The target was a bacterial saccharopine dehydrogenase NADP binding domain-containing protein.

Target sequence: MSRILVIGGYGGFGARLSRRLVGSGHAVLVGGRSAEKAARFCATLPGSESIETDRTGDLGPILRKVNPDILIDAAGPFQACCYGVPKACIDAGVHYLDLADARDFVVGIGELDGAAAKAGVAVISGASTVPALSSAVAVELARGLDRVEKVDIALSAATHSTANFSVAKAVLSYLGRPIKLPCGSTFGWQSLKRRRYKMSGATPLRRLVAIVDVPDYDLLPSSLPGNPGVEFRAGTDVSFHMIALWLASWMVRWTGFKLDKFASAFVKLQRLTALGRGDRSAMDVRLIGVRGTEHLDRRWTLIAEDFDGPEIPTMAAALLADDIAAGKIGPGARPAAGLLSLDRFEVCFAKLAIRLEMVASMIDSTEEARDVLVLGN

Starting binder: MSEELRRALDRLIGEGSRFYPKDPEDPERAYVAVVRPSSPGSDRLEVVVAEAKSPRERVEVARALLRGR

Computed backbone of the complex, before any changes:
């Protein structure tokens, strides 16, 4: 298989990704700033070894010494981040993946396409739930439609999977600030709604969700027929945290005060105030489109239980690492959107406490259907 | 599979769809599908497709979908 260096490989998502990669038969080097933590983690994972790395430093020497086939950046943060890590990979002839969901970072990775192609390496950004899984679902739901009018996505993660520095830095970077949408703009976290995740055979989940900044706003309209409007909301399982962030978003909007430098303090407070088990998470994708004269409403719902939700953000990177190792990915730089079909993820889901349900119905030409059409114009 | 179910599947999701149920004996993907009213008493129908992870679970999933739980 391949030698894979995982930056942040003992962190929240990084640890799960490292285990998944070893399970696929790869030789994994677990990288991070703490040699002690990396070694302690690797002691629990036969087939891995530790290496001290600093993602903010010069990675050239490490890459030359270790000579990995693939580097996966699971550390972040990626907001307002330069392309230093992927450029170092290009210079070293090393394939690059990351788990980024930072809109400008993921969408802009294509600026490296020429250099990546010349070096004969693949550079793929956004190999995580967003945009990799979200686009795989949207593309599948759009099958057979002439035009897609609207895509509406919600993601409700457990607090323990979102109570880390990189996620906090991301959220605080757009809290109360303009987010450009395909059809206008809004403000981060200011449109708080309750989302219901309905599934037969599972207890329904109800969670607060807010508008967040994601690559899907740019990547989905161009990937679907009809250039649809895209809505995306996300949140955690603790309602008090969602309401507090909503209130803070108004303070930021009115005062301009920047909260992102307080990310560490925010994580600490979030962990101290977390309530409940936090073992369940959910995602849904609703797509409304047209086939001939018929309007179709398709909704895919995922509910993860038994703390298996945090596995989902690691699946795309592991699957793409397998594809790179098999020679199925050509050189160049691109977002992960559209590179994996939904069936690839379903194999991973089958091994976990994850339930899937899809509902398809037709929208009549009555007043109800007419109201939907007016909104979509 | 019943003719009513097949027609609803063809119309609402299409035969080429990932969610179209395969042969019940196919171990790779075990999607179970039902047709039901969108709401109690509604004339509008919906197709609901769910994954069952084992042959035993297929019966349980089918019953849950028919109950509308």
């Amino acid at each position: 298989m391949s030698r894979i260096l995982v930056i942040g490989g003992y962190g929240g998502f990084g640890a799960r990704l490292s285990r998944r990669l070893v399970g696929s038969g790869h030789a994994v080097l677990v990288g991070g700033r703490s040699a002690e933590k990396a070694a302690r983690f690797c002691a629990t994972l036969p087939g891995s070894e530790s290496i001290e790395t600093d993602r903010t430093g010069d990675l050239g020497p490490i890459l030359r010494k270790v000579n990995p086939d693939i580097l996966i950046d699971a550390a972040g943060p990626f907001q307002a981040c330069c392309y230093g890590v992927p450029k170092a990979c290009i210079d070293a002839g090393v394939h690059y993946l990351d788990l980024a969901d930072a809109r400008d970072f993921v969408v802009g990775i294509g600026e490296l396409d020429g250099a990546a192609a010349k070096a004969g390496v693949a550079v793929i950004s956004g190999a995580s739930t967003v945009p990799a899984l979200s686009s795989a679902v949207a593309v599948e739901l759009a099958r057979g439609l002439d035009r897609v009018e609207k895509v509406d996505i919600a993601l409700s993660a457990a607090t323990h999977s979102t109570a880390n520095f990189s996620v906090a830095k991301a959220v605080l970077s757009y809290l109360g600030r303009p987010i450009k949408l395909p059809c206008g703009s809004t403000f981060g976290w200011q449109s708080l709604k309750r989302r219901r995740y309905k599934m037969s055979g599972a207890t329904p989940l109800r969670r607060l969700v807010a508008i967040v900044d994601v690559p899907d706003y740019d990547l989905l309209p161009s990937s679907l027929p009809g250039n649809p409007g895209v809505e995306f909301r996300a949140g955690t399982d603790v309602s008090f945290h969602m309401i507090a962030l909503w209130l803070a978003s108004w303070m930021v909007r009115w005062t301009g005060f920047k909260l992102d430098k307080f990310a560490s303090a925010f994580v600490k407070l979030q962990r101290l105030t977390a309530l409940g088990r936090g073992d369940r998470s959910a995602m849904d994708v609703r797509l409304i489109g047209v086939r001939g004269t018929e309007h179709l409403d398709r909704r895919w719902t995922l509910i993860a239980e038994d703390f298996d939700g945090p596995e989902i953000p690691t699946m795309a990177a592991a699957l793409l690492a397998d594809d790179i190792a098999a020679g199925k990915i050509g050189p160049g730089a691109r977002p992960a959107a559209g590179l994996l079909s939904l069936d690839r993820f379903e194999v991973c889901f089958a091994k976990l406490a994850i339930r899937l349900e899809m509902v398809a119905s037709m929208i009549d030409s009555t007043e109800e259907a007419r109201d939907v059409l007016v909104l979509g114009n | 599979m019943s003719e009513e179910l097949r027609r609803a599947l063809d119309r609402l999701i299409g035969e080429g769809s990932r969610f179209y149920p395969k042969d019940p004996e196919d171990p790779e993907r075990a999607y179970v599908a039902v047709v039901r009213p969108s709401s109690p008493g509604s004339d509008r129908l919906e197709v609901v497709v769910a994954e069952a992870k084992s042959p035993r679970e297929r019966v349980e999933v089918a019953r849950a979908l028919l109950r509308g739980r």

Every structure and binding outcome described here was predicted by computation, and none was measured.

The first mutant carried R29→A, removing a binder loop arginine that lay against the target's E346 and formed a salt bridge with it. With this substitution, the binder was predicted to be stronger than the starting design, and it became the incumbent. A29 made no lasting contact, while the binder's S17 gained a hydrogen bond to the target's E140. The salt bridge was apparently dispensable, perhaps because the binder's R18 already paired with E346.

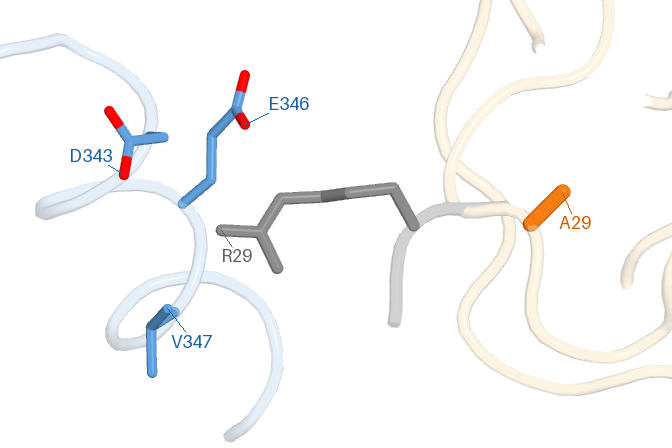
R29→A near target D343, E346 and V347, with the old side chain gray, the new one orange and target residues blue. Dashes in these pictures mark polar contacts in a single prediction; the text counts only contacts that most of the models share.

A64→L and L65→K changed neighbours in the binder's second helix, which grazed the target's S200 and G201, and S200 and E357, respectively. Predicted affinity stood far below the incumbent's. The mutant could not be placed reliably on the target. Added bulk or charge may have disturbed the helix, but neither substitution could be singled out.

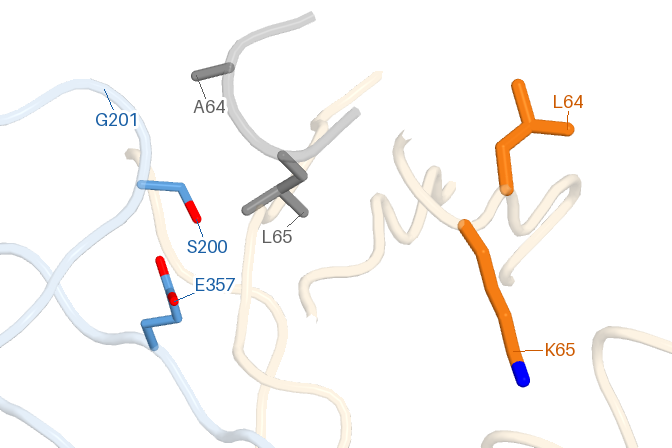
A64→L and L65→K overlaid on the earlier pose, near target S200, G201 and E357.

R11→T came paired with V47→E. R11, in the first helix, had a backbone hydrogen bond to the target's R291, a salt bridge to E294 and contact with M362. V47, in the second strand, paired backbone to backbone with the target's A360. Relative to the incumbent, the modelled binder was much poorer, and its position was uncertain. Threonine cannot form that salt bridge, and glutamate suits a strand less well than valine, so either could have contributed.

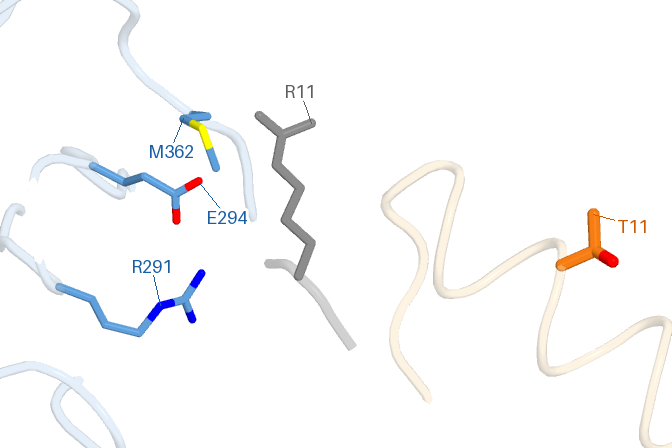
R11→T overlaid on the earlier pose, near target R291, E294 and M362.

Next came L12→V and G68→R. L12 rested against the target's A360, S361 and M362, its backbone bonded to R298, while G68 only brushed S200 and G201. The computation gave much weaker binding. V12 kept the backbone bond but no longer reached M362, R68 found no stable partner, and the binder's R36 lost its bond to S200. Shortening the leucine plausibly cost hydrophobic contact, though the arginine may also have mattered.

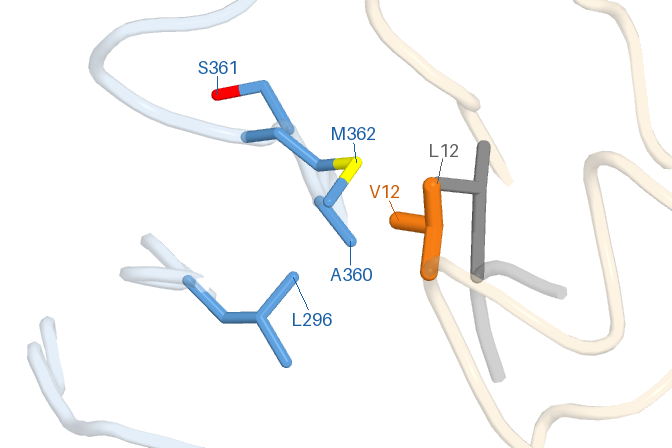
L12→V beside target L296, A360, S361 and M362.

A50→N and K53→V altered a strand residue lightly touching the target's L356 and E357, and a loop lysine that lay on A350 and bonded to the backbone of L352 and I354. The model indicated severely impaired binding, with no dependable placement. Valine lacks lysine's reach and hydrogen-bonding tip, and asparagine is a poor strand former, so both were plausible causes.

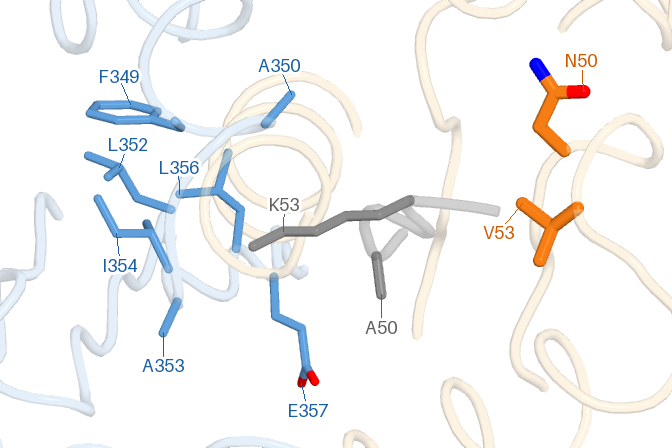
K53→V and A50→N overlaid on the earlier pose, near target A350, L352, I354, L356 and E357.

L45→Y replaced a residue that grazed the target's S361, and R69→F removed a positive charge near the target's likewise positive K198. Carrying both, the binder was predicted to bind about as well as the incumbent, which stayed. Y45 still only grazed S361, and F69 made no persistent contact. Elsewhere, the binder's R44 gained a salt bridge to D364 and S17 lost its bond to E140. Both substituted positions seemed peripheral.

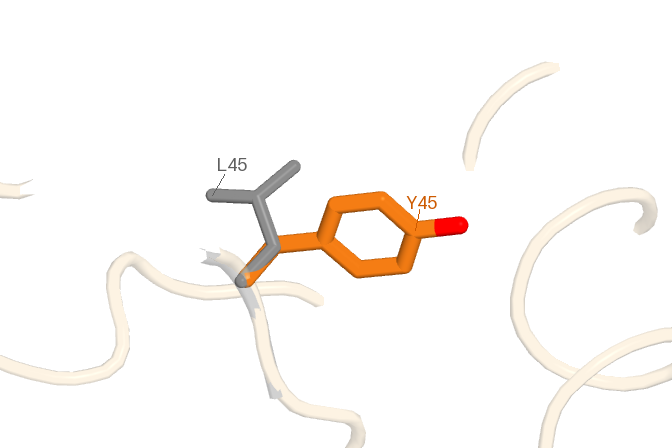
L45→Y, with no target residue close enough to be drawn.

R11→K revisited the partner of the target's E294, alongside F19→Q in a loop residue nestled among the target's E140, L141, W300, L342 and M358. Expected affinity fell far below the incumbent's, and no trustworthy complex emerged. Lysine retained the charge, whereas glutamine gave up an aromatic ring in a largely hydrophobic pocket. That made F19→Q the likelier cause, although it was never tested alone.

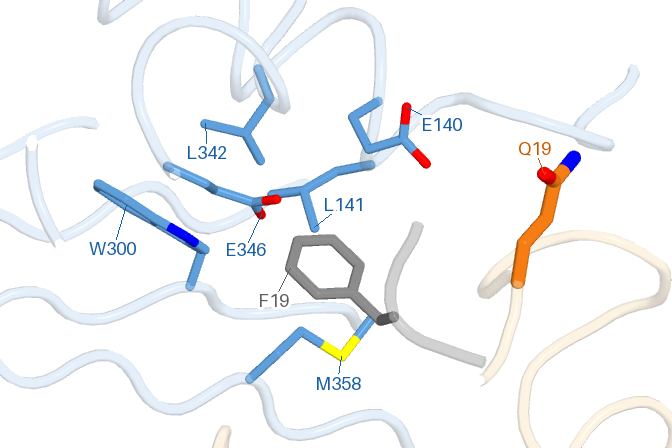
F19→Q overlaid on the earlier pose, among target E140, L141, W300, L342 and M358.

S17→K and E51→D changed the serine bonded to the target's E140 and a strand residue that touched L356 and paired with its backbone. Together they made a much poorer binder in the prediction. D51 kept the pairing, but K17 sat near the target's R143 and R298. The binder shifted, and R11 and L12 lost their backbone bonds to the target. Repulsion between positive charges may have driven the move.

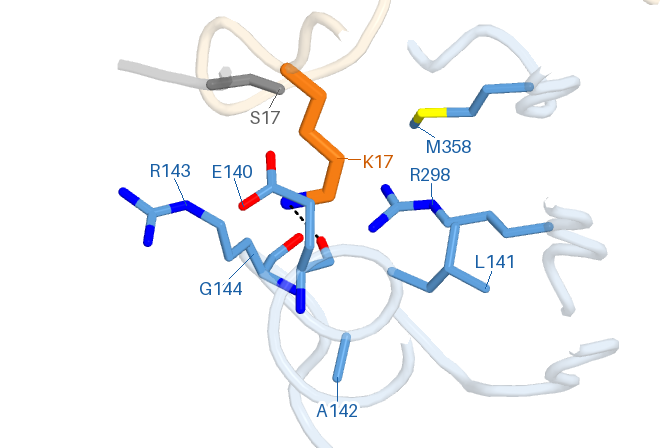
S17→K near target E140, L141, R143 and R298.

V47→I, on its own, added one carbon to the residue paired with the target's A360. Computed binding was much weaker. The backbone pairing survived, and the contacts did not explain the loss. The position may have had little room for anything larger than valine.

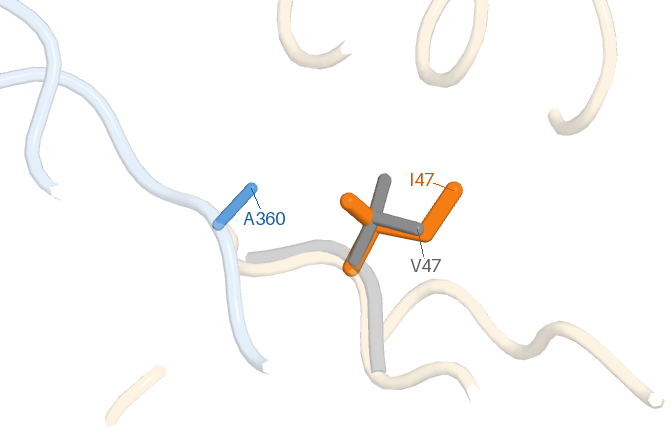
V47→I beside target A360.

I13→F enlarged a helix residue touching the target's M358 and A360. With it, R18→H replaced an arginine that lay against E140 and D343, with a backbone bond to E140 and a salt bridge to E346. The model reported greatly impaired binding. F13 additionally reached V359, and H18 hydrogen-bonded to E140 and E346, but the salt bridge was gone. A mostly neutral histidine probably suited this acidic patch less well, though the bulkier phenylalanine could also have been responsible.

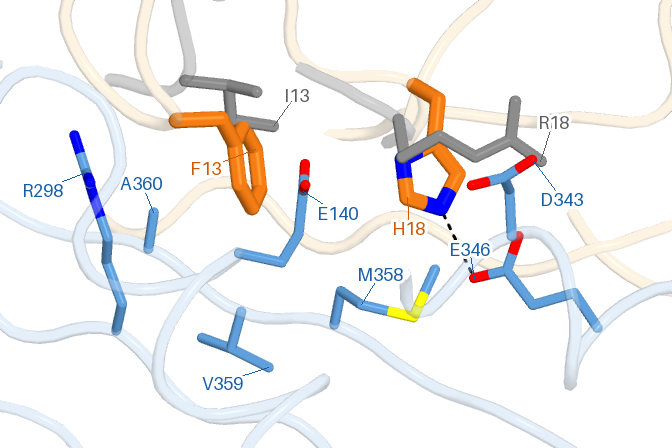
R18→H and I13→F near target E140, D343, E346, M358, V359 and A360.

E51→Q removed the charge from the residue paired with the target's L356, while L65→A shortened the leucine grazing S200 and E357. This mutant was predicted to bind more strongly and became the incumbent. Q51 kept the same contacts, and A65 brushed only S200. The binder's R44 gained a salt bridge to D364, while S17 and R36 lost their hydrogen bonds. Shedding a negative charge near an acidic surface may have helped, but the two effects were not separated.

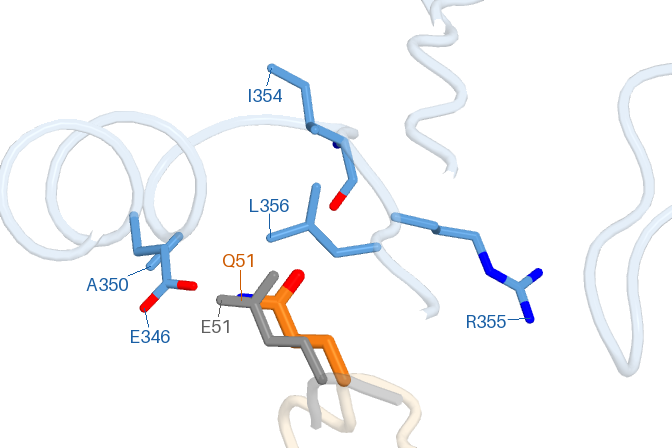
E51→Q near target E346, A350, I354, R355 and L356.

E46→A and A50→P both fell in the second strand, where E46 lay against the target's V359 and S361, and A50 skimmed L356 and E357. Modelled affinity stood far below the incumbent's, and the binder found no convincing position. Proline probably distorted the paired strand, while alanine would have offered less contact at position 46.

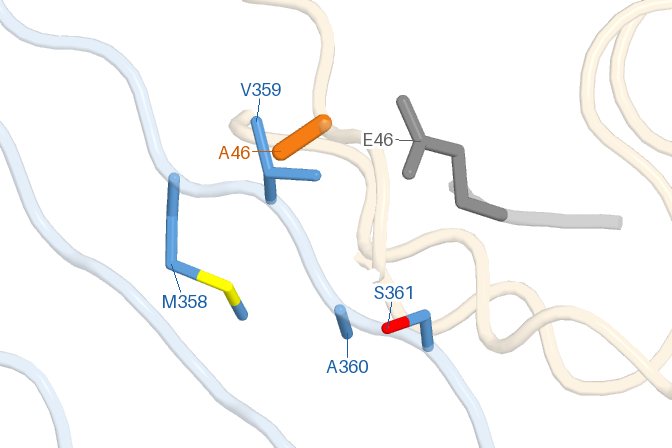
E46→A overlaid on the earlier pose, near target V359 and S361.

V47→M and V48→R changed the partner of the target's A360 and the adjacent valine, which touched E357 and V359. The result was a much poorer predicted binder. M47 kept the backbone pairing and R48 formed a salt bridge with E357, but the binder's I13 lost contact with A360. As with isoleucine, a larger residue at 47 may have crowded the interface, although R48's share was unknown.

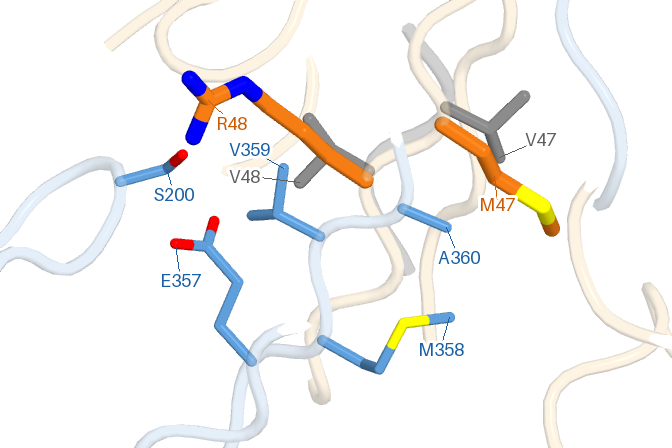
V48→R and V47→M near target E357, M358, V359 and A360.

F19→Y added a hydroxyl to the ring in the target's W300 pocket, and A64→R lengthened a residue now resting on the target's S200. Binding was computed to be tighter, and this mutant became the incumbent. Y19 kept most of the ring's contacts and hydrogen-bonded to W300 and E346, while R64 bonded to the backbone of S200. The binder's S17 also regained its bond to E140. Either substitution may have helped, since each added polar bonds while retaining contact.

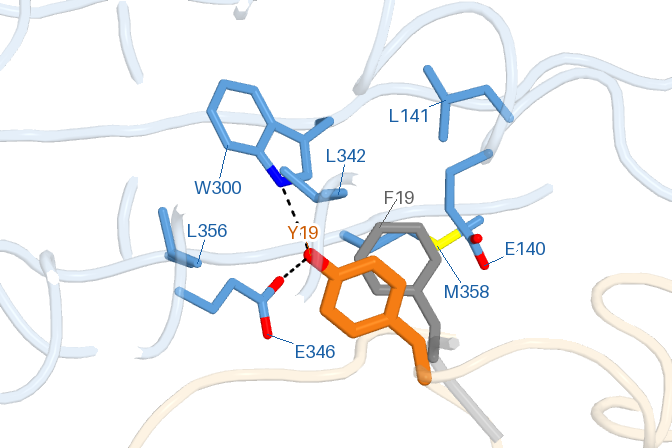
F19→Y among target E140, L141, W300, L342, E346 and M358.

V61→H replaced a second-helix valine that skirted the target's S200 and G201. The model showed impaired binding. H61 hydrogen-bonded to E357, but the binder's loop contacts with E140 rearranged: S17 and the R18 backbone lost their bonds, while R18 gained a salt bridge and Y19 a hydrogen bond. The new bonds apparently did not compensate.

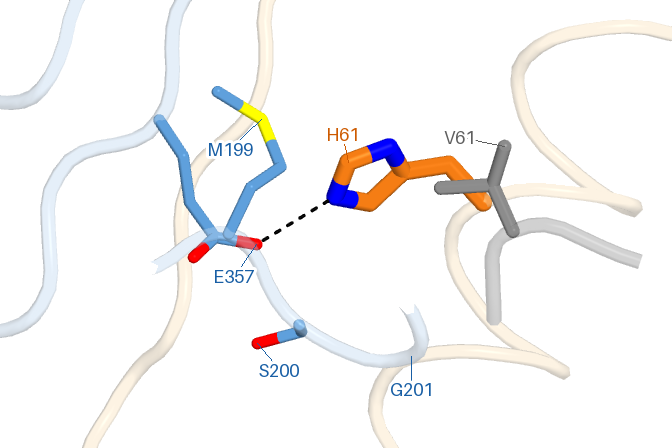
V61→H near target M199, S200, G201 and E357.

The best design combined R29→A, E51→Q, L65→A, F19→Y and A64→R. It was predicted to bind far better than the starting design, with a confidently modelled interface.

Its sequence: MSEELRRALDRLIGEGSRYYPKDPEDPEAAYVAVVRPSSPGSDRLEVVVAQAKSPRERVEVARRALRGR

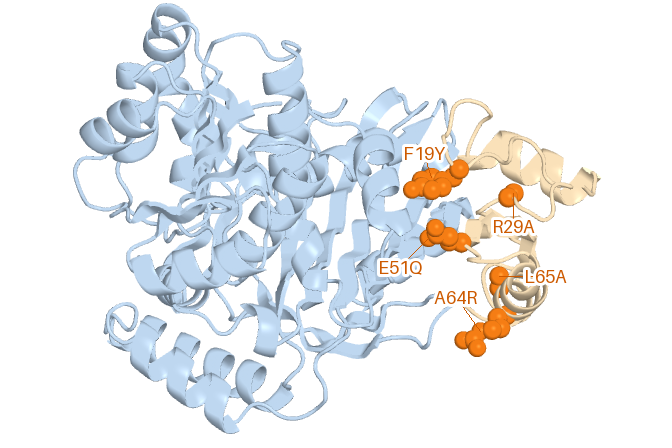
The final complex, with the target pale blue, the binder pale orange and side chains that differ from the start as orange spheres.

The predictions favored a binder strand whose positions 47, 49 and 51 paired with the target's A360, M358 and L356. Valine was preferred at 47, where even isoleucine was costly. The remaining preferences came largely from paired substitutions and were less certain. In the binder's loop, they pointed to an aromatic residue at 19, best of all tyrosine, for the W300 pocket, and to arginine at 18 for the acidic patch around E346. In the first helix, R11 paired with the target's E294, while L12 and I13 covered the hydrophobic stretch from M358 to M362. Neutral glutamine at 51, lysine at 53 and an arginine at 64 reaching the target's S200 completed the favored pattern, and position 29 did better with alanine than arginine.

The predictions argued against extra bulk at binder position 47, poor strand formers at 50, positive charge at 17 near the target's R143 and R298, and histidine at 61. An added salt bridge or hydrogen bond did not by itself ensure better predicted binding.